Biochemist: This site mixes acidic side chains and exposed backbone with small hydrophobic patches, so a binder has to cover greasy surface without stranding polar groups away from water. The target is a peptidase M10 serralysin C-terminal domain-containing protein from Alphaproteobacteria, and the binder is a nanobody.

Target sequence: MGNAGANTLNGGAGADLLYGRAGNDTFVFSTALGSSNIDRLTDFAADDTIQLARDGFTALSAGDLASSAFKDLGNTGAVVDSNDRILYNHDTGALSYDADGSGTAKTAIQFAVIDTKVMLTHADFLVA

Starting nanobody: QVQLVESGGGSAQPGGSLRLSCAVSGSLSGIVAAGWFRQAPGKQRELVARIFAEDGGANYADSVKGRFTISRDNGWNTVYLQSNSLKPEDSAVYYCNVKKFDPSRLEFLHYWGQGTQVTVSS

A model of the two together, with the target as the first chain:
């Protein structure tokens, strides 16, 4: 593959379809969280980055996301604790934020769907 | 500021093994992950395996789970991919990747090697 240029995509307000194409793309989530702001990332790849804007994700520290702040609910035996802020379910692609540290997925607010359902970890997230 | 050189590629028969190595030099502070990606002709580059600095864990593409193992030395000077039970579908150029976090710019930086060819006969 020739390297496609790195792109930055912002979902904005509302539910949007986001297309990154090839390359190391960054998908920025900066809008207010709520049920009307669930974006779909249709071609997210493992070398892309999810950027969480600090204005919307105020419980997170700037920088690379700590492993203690991320949980994949699709893993067998996954247990959400009060440190888990970013919740992913690789079976559905759902990506959610637990702003108050409730320690349950039931109060987390979904902000995106990863249509490709690729394996994600804390190292795929940047808080900036 | 980080240089990556892959080695260990070549030809294999189905069921064979290759051990890929990635020599990492330059400024190694701030590494958050290293990994191997591959690209077959006409396809997009895809993840094969990643190993993480924070917890030392590893992720694998479904297509290689149970057959490939990623590892590294303590200093991040070498990242390995032990590729067992090779299939024709594994034929590709394999690229080493290092991901660093730059706290002054609040961004990830990706460094890539030039690639090493793996060819598994059909």
């Amino acid at each position: 593959m020739g390297n496609a240029g790195a792109n930055t995509l912002n979902g904005g307000a509302g539910a949007d379809l986001l297309y990154g194409r090839a390359g190391n793309d960054t998908f920025v989530f900066s809008t207010a969280l709520g049920s009307s702001n669930i974006d779909r990332l249709t071609d997210f790849a493992a070398d892309d980055t999810i950027q969480l804007a600090r204005d919307g994700f105020t419980a997170l520290s700037a920088g690379d996301l700590a492993s203690s702040a991320f949980k994949d609910l699709g893993n067998t035996g996954a247990v959400v604790d009060s440190n888990d802020r970013i919740l992913y379910n690789h079976d559905t692609g759902a990506l959610s934020y637990d702003a108050d540290g409730s320690g349950t997925a039931k109060t987390a607010i979904q902000f995106a769907v990863i249509d490709t359902k690729v394996m994600l970890t804390h190292a795929d997230f940047l808080v900036a | 500021q980080v240089q990556l050189v892959e080695s260990g590629g070549g030809s294999a028969q189905p069921g064979g093994s290759l051990r890929l190595s990635c020599a990492v030099s330059g400024s190694l502070s701030g590494i958050v992950a290293a990994g191997w990606f591959r690209q077959a002709p006409g396809k997009q580059r895809e993840l094969v395996a990643r190993i993480f600095a924070e917890d030392g864990g590893a992720n694998y593409a479904d297509s290689v789970k149970g057959r490939f193992t990623i590892s590294r030395d303590n200093g991040w000077n070498t990242v390995y991919l032990q590729s067992n039970s090779l299939k024709p579908e594994d034929s590709a150029v394999y690229y080493c990747n290092v991901k660093k976090f730059d706290p002054s710019r609040l961004e990830f930086l990706h460094y890539w090697g030039q690639g090493t060819q793996v060819t598994v006969s059909s």

Structural biologist: All structures here are computed models, and the binding effects are predicted from them rather than measured. Numbering is sequential along each chain, with no antibody scheme. In the binder's CDR2, R50 forms a salt bridge with target D124, while in CDR3, F101 and F108 lie against target L126. Each candidate is built on, and compared with, the best design so far, the template.

Biochemist: Does E54D in CDR2 weaken or strengthen binding?

Structural biologist: It weakens predicted binding. E54 rests against target A66, S67 and H122, hydrogen-bonding to H122 and to both the side chain and backbone of S67. Aspartate is one methylene shorter and may not reach as well in this setting, but the candidate has no reliable pose to check.

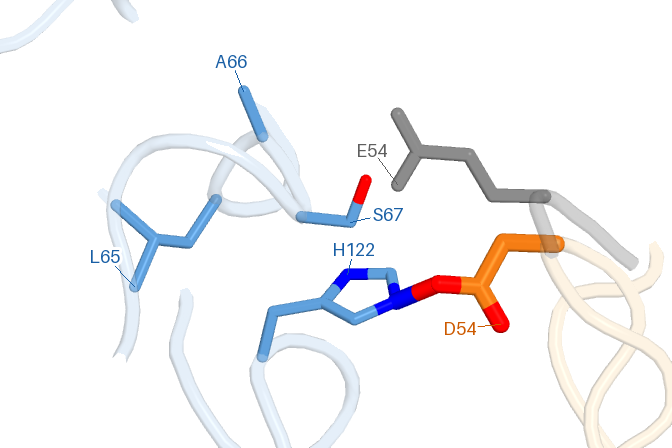
E54D beside target A66, S67 and H122, with the old side chain gray, the new one orange and target residues blue. Dashes in these pictures mark polar contacts in a single prediction; only those that persist from model to model count as bonds in the text.

Biochemist: Is it correct that R50K, E54Y and D55E together outperform the template?

Structural biologist: No, they are predicted to underperform badly. These CDR2 changes alter the partner of target D124, replace the carboxylate bonded to target S67 and H122 with a bulky ring, and lengthen a peripheral acid. The model cannot place this binder confidently, and no single change can be blamed.

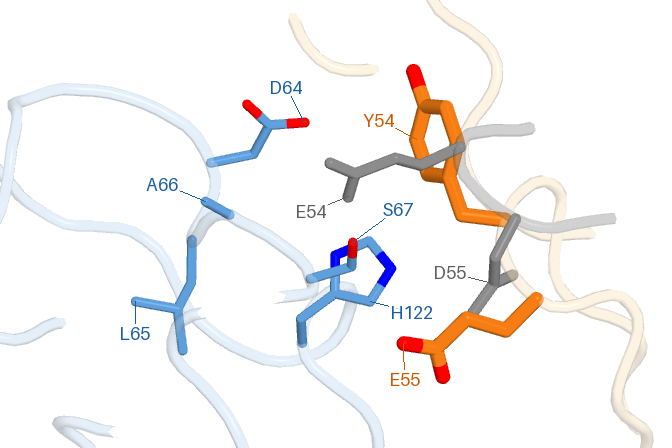
E54Y and D55E near target A66, S67 and H122.

Biochemist: How do R50H, L106I and F108S alter recognition?

Structural biologist: Predicted recognition worsens sharply. In the template, R50 pairs with target D124, L106 touches target A128, and F108 covers target T49, D64, F125 and L126. Histidine is short and mostly neutral, and serine offers little hydrophobic surface. Either could hurt, though the new contacts are too uncertain to say.

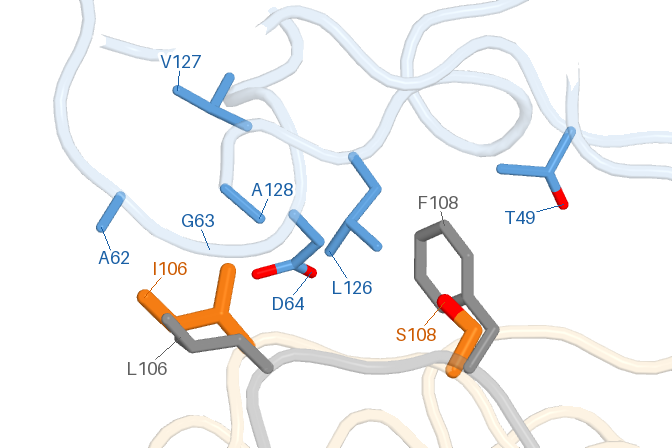
F108S and L106I, overlaid on the earlier design's pose, near target T49, D64, L126 and A128.

Biochemist: Do V32I, F52N and K99R, one in each CDR, make the binder stick better?

Structural biologist: Yes, predicted binding improves greatly, and this becomes the template. V32 only grazes target D64, whereas the larger I32 packs against D64 and A123. F52 lies on target T121 and A123, while N52 hydrogen-bonds to target H122 instead. R99 keeps lysine's bond to the backbone of target A123, and adds one to the backbone of A46 and a salt bridge with D124, as suits a guanidinium group with several donors.

The pose also shifts. Binder R50 settles against target T121 and A123, and binder D55 bonds to target S67, while binder F37, L47 and N59 lose their earlier contacts. The credit belongs to the three changes as a set.

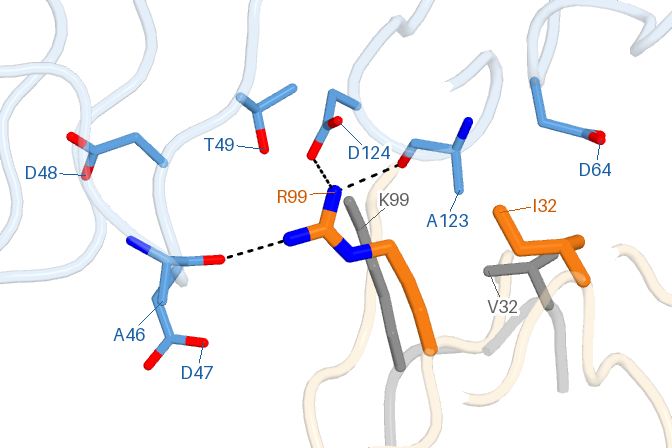
K99R and V32I among target A46, D64, A123 and D124.

Biochemist: On this template, does E54D weaken or strengthen binding?

Structural biologist: It strengthens predicted binding and is carried forward. Both acids bond to the side chain and backbone of target S67, but with aspartate, binder N52 also packs against that serine. The same change hurts the starting design, so the shorter side chain probably suits the shifted pose in particular.

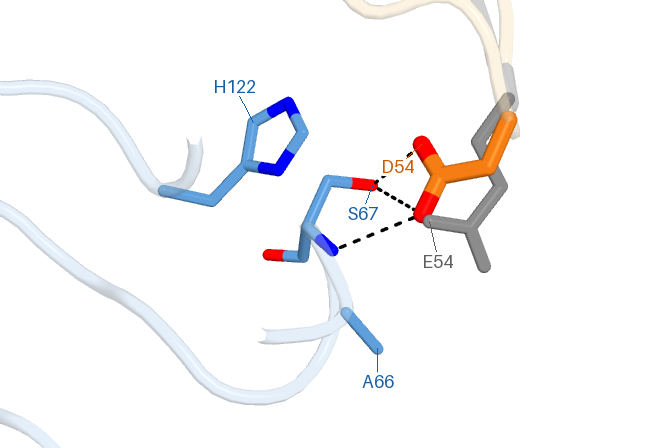
E54D beside target A66, S67 and H122.

Biochemist: Would you say F101L in CDR3 outperforms the template?

Structural biologist: No, predicted performance is on par, so F101 stays. Leucine keeps the contacts with target G63 and D64 but loses L126, which suggests that the ring's extra reach adds little.

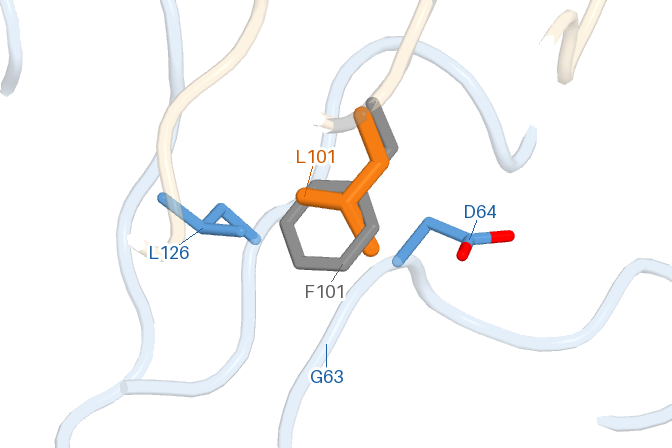
F101L beside target G63, D64 and L126.

Biochemist: How does going back with R99K alter recognition?

Structural biologist: Predicted recognition is essentially unchanged, and R99 stays. Lysine loses the backbone bond to target A46 but keeps the one to A123 and the salt bridge with D124. Binder H110 also gains a bond to the backbone of target D47. In this pose, either cation seems to serve.

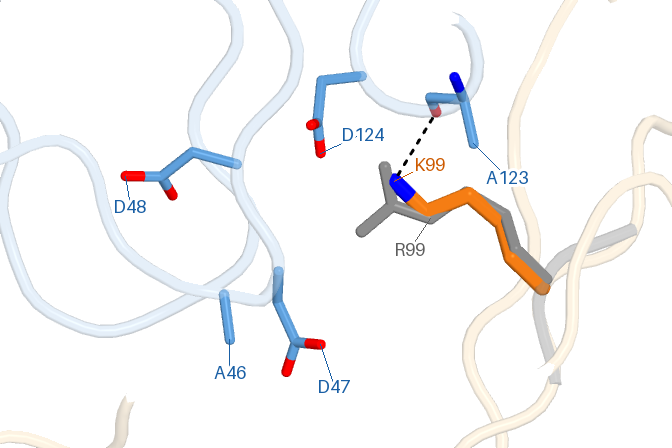
R99K near target A46, A123 and D124.

Biochemist: Does H110Q in CDR3 make the binder stick better?

Structural biologist: No, computed binding stays roughly where it is. Histidine leans on target D47, while glutamine hydrogen-bonds to its backbone. Binder R99 trades its bond to target A46 for bonds to D47 and T49, and binder F108 and W112 lose some packing. Gains and losses may cancel, and the template keeps H110.

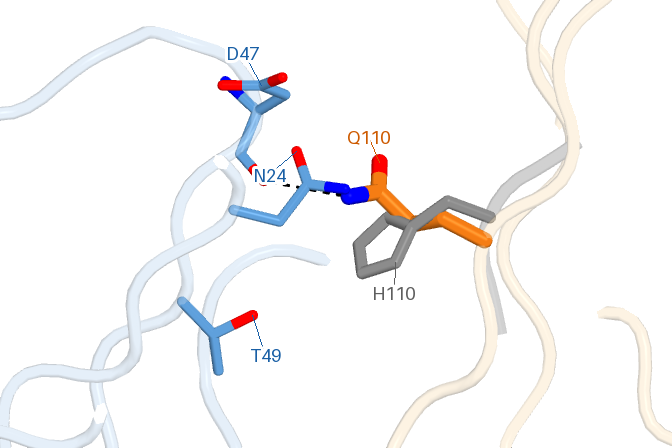
H110Q near target N24, D47 and T49.

Biochemist: Does the charge reversal E107R weaken or strengthen binding?

Structural biologist: Neither, as predicted binding is steady and the template stands. Either side chain at this CDR3 position only brushes target L126, with no salt bridge to make or break.

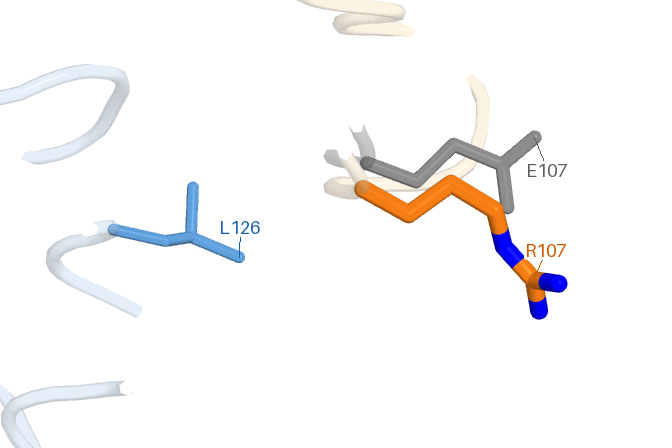
E107R beside target L126.

Biochemist: Is it fair to say that N52D outperforms the template?

Structural biologist: No, it is predicted to underperform. Aspartate retains the hydrogen bond and packing with target H122 but loses contact with S67. Since the two side chains have nearly the same shape, the cost may come from partly burying a charge against an already acidic target.

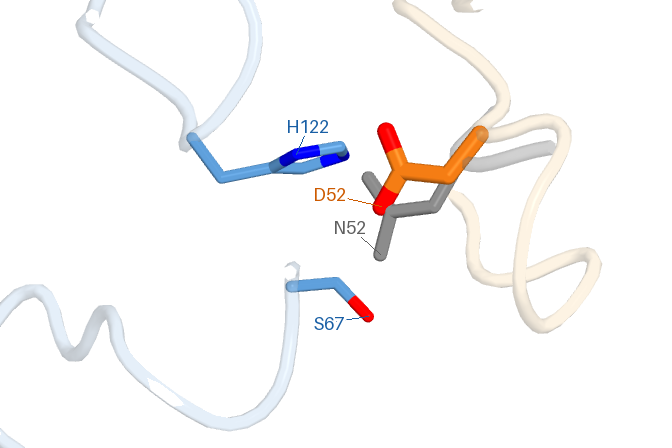
N52D beside target S67 and H122.

Biochemist: How does F101M alter recognition?

Structural biologist: Modelled recognition is about the same, so F101 remains. Flexible methionine covers target G63, D64 and L126 as the ring does, and binder L106 gains contact with target A128. This patch apparently accepts a hydrophobic side chain that is not aromatic.

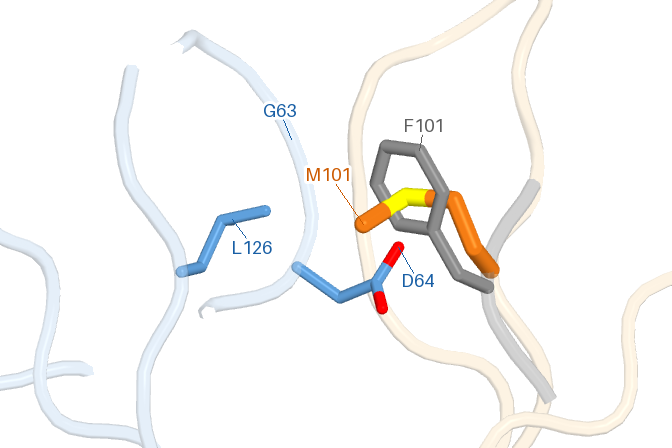
F101M beside target G63, D64 and L126.

Biochemist: In your view, do I32V, R50H and F101Y make it stick better?

Structural biologist: No, they make predicted binding worse. V32 and Y101 keep the same partners as their predecessors. H50, however, hardly reaches target T121 and A123, losing arginine's hydrogen bond to T121 and salt bridge with D124. Binder D62 also loses its packing against target H90. Position 50 is the likeliest cause, though no candidate isolates it.

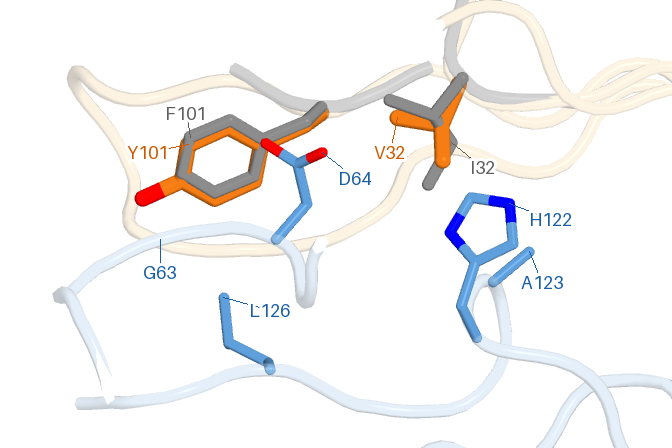
F101Y and I32V near target G63, D64, A123 and L126.

Biochemist: Does L106P weaken or strengthen binding?

Structural biologist: Neither, by the predictions, and it is not kept. Leucine only skims target L126, and proline skims L126 and A128. This edge of CDR3 seems to tolerate proline's constrained backbone.

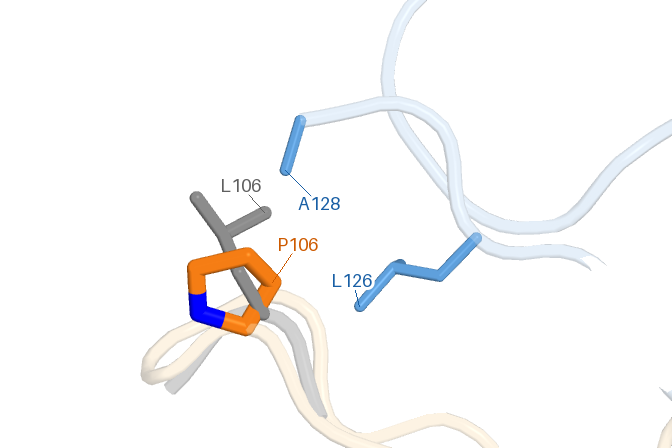
L106P near target L126 and A128.

Biochemist: Does the candidate with N52S, F101Y and F108V outperform the template?

Structural biologist: No, it is predicted to be on par, so the template holds. Serine preserves the hydrogen bond to target H122, and tyrosine covers the same patch as F101. Valine keeps target T49 and L126 but gives up D64, A123 and F125, perhaps offset by a new bond from binder H110 to target T49. Serine also lacks the packing against target S67, which hints that charge is the trouble with N52D.

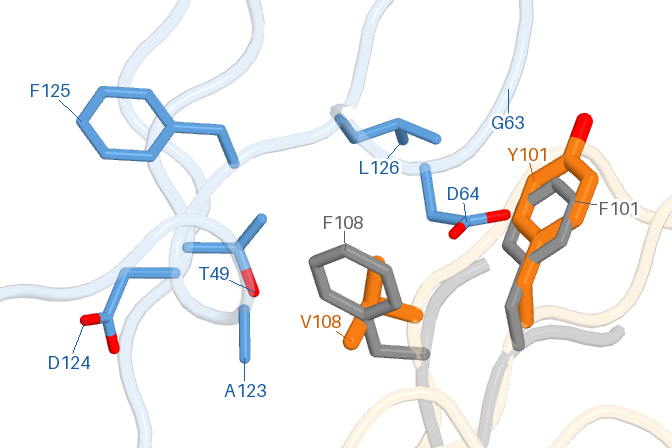
F108V and F101Y near target T49, D64, F125 and L126.

Biochemist: How do S29D, D54E and R99K alter recognition?

Structural biologist: Predicted recognition becomes far worse. Position 29 in CDR1 has no stable target contact before or after. E54 still bonds to target S67, but binder N52 no longer packs there. K99 keeps the salt bridge with target D124, while both it and binder W112 lose contacts with target A46. Undoing the favorable E54D plausibly contributes, but R99K alone is neutral, and the contacts do not explain so large a drop.

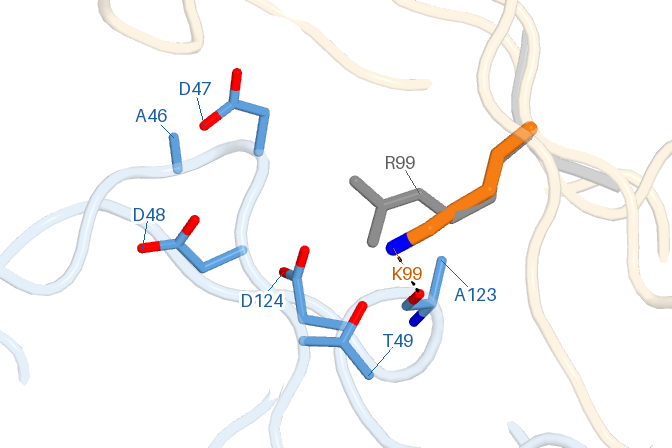
R99K near target A46, D47, A123 and D124.

Biochemist: Which design is best overall?

Structural biologist: The one carrying V32I, F52N, E54D and K99R. It is predicted to bind far better than the starting nanobody, with a confidently modelled interface.

Final sequence: QVQLVESGGGSAQPGGSLRLSCAVSGSLSGIIAAGWFRQAPGKQRELVARINADDGGANYADSVKGRFTISRDNGWNTVYLQSNSLKPEDSAVYYCNVRKFDPSRLEFLHYWGQGTQVTVSS

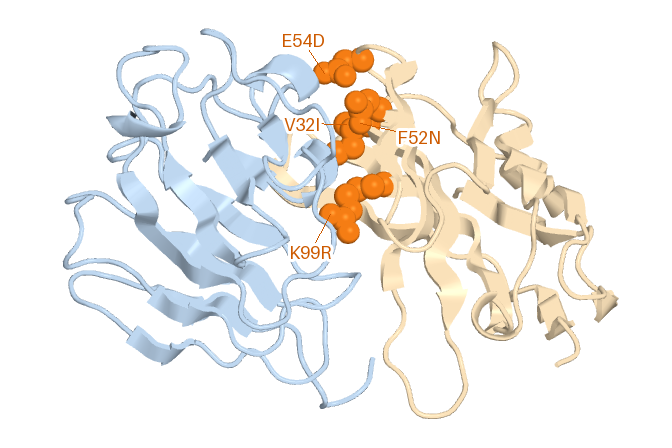
The final complex, with the target pale blue, the binder pale orange and the side chains that differ from the start as orange spheres.

Biochemist: What does this target want from a binder?

Structural biologist: The predictions favor cations at binder positions 50 and 99 around target D124, with arginine at 50 and either arginine or lysine at 99. They favor a small, neutral hydrogen-bonding residue at 52 facing target H122 and, in the final pose, aspartate at 54 facing target S67.

Hydrophobic packing comes from binder positions 32, 101 and 108, across target D64, A123 and L126. Position 101 accepts several sizeable side chains, and 108 tolerates valine in at least one combination. The changes at 106, 107 and 110 bring no predicted gain.

The predictions argue against aspartate at 52 and, less certainly because those changes come in groups, against replacing R50 or putting serine at 108. As position 54 shows, a rejected change can deserve another look once the pose moves.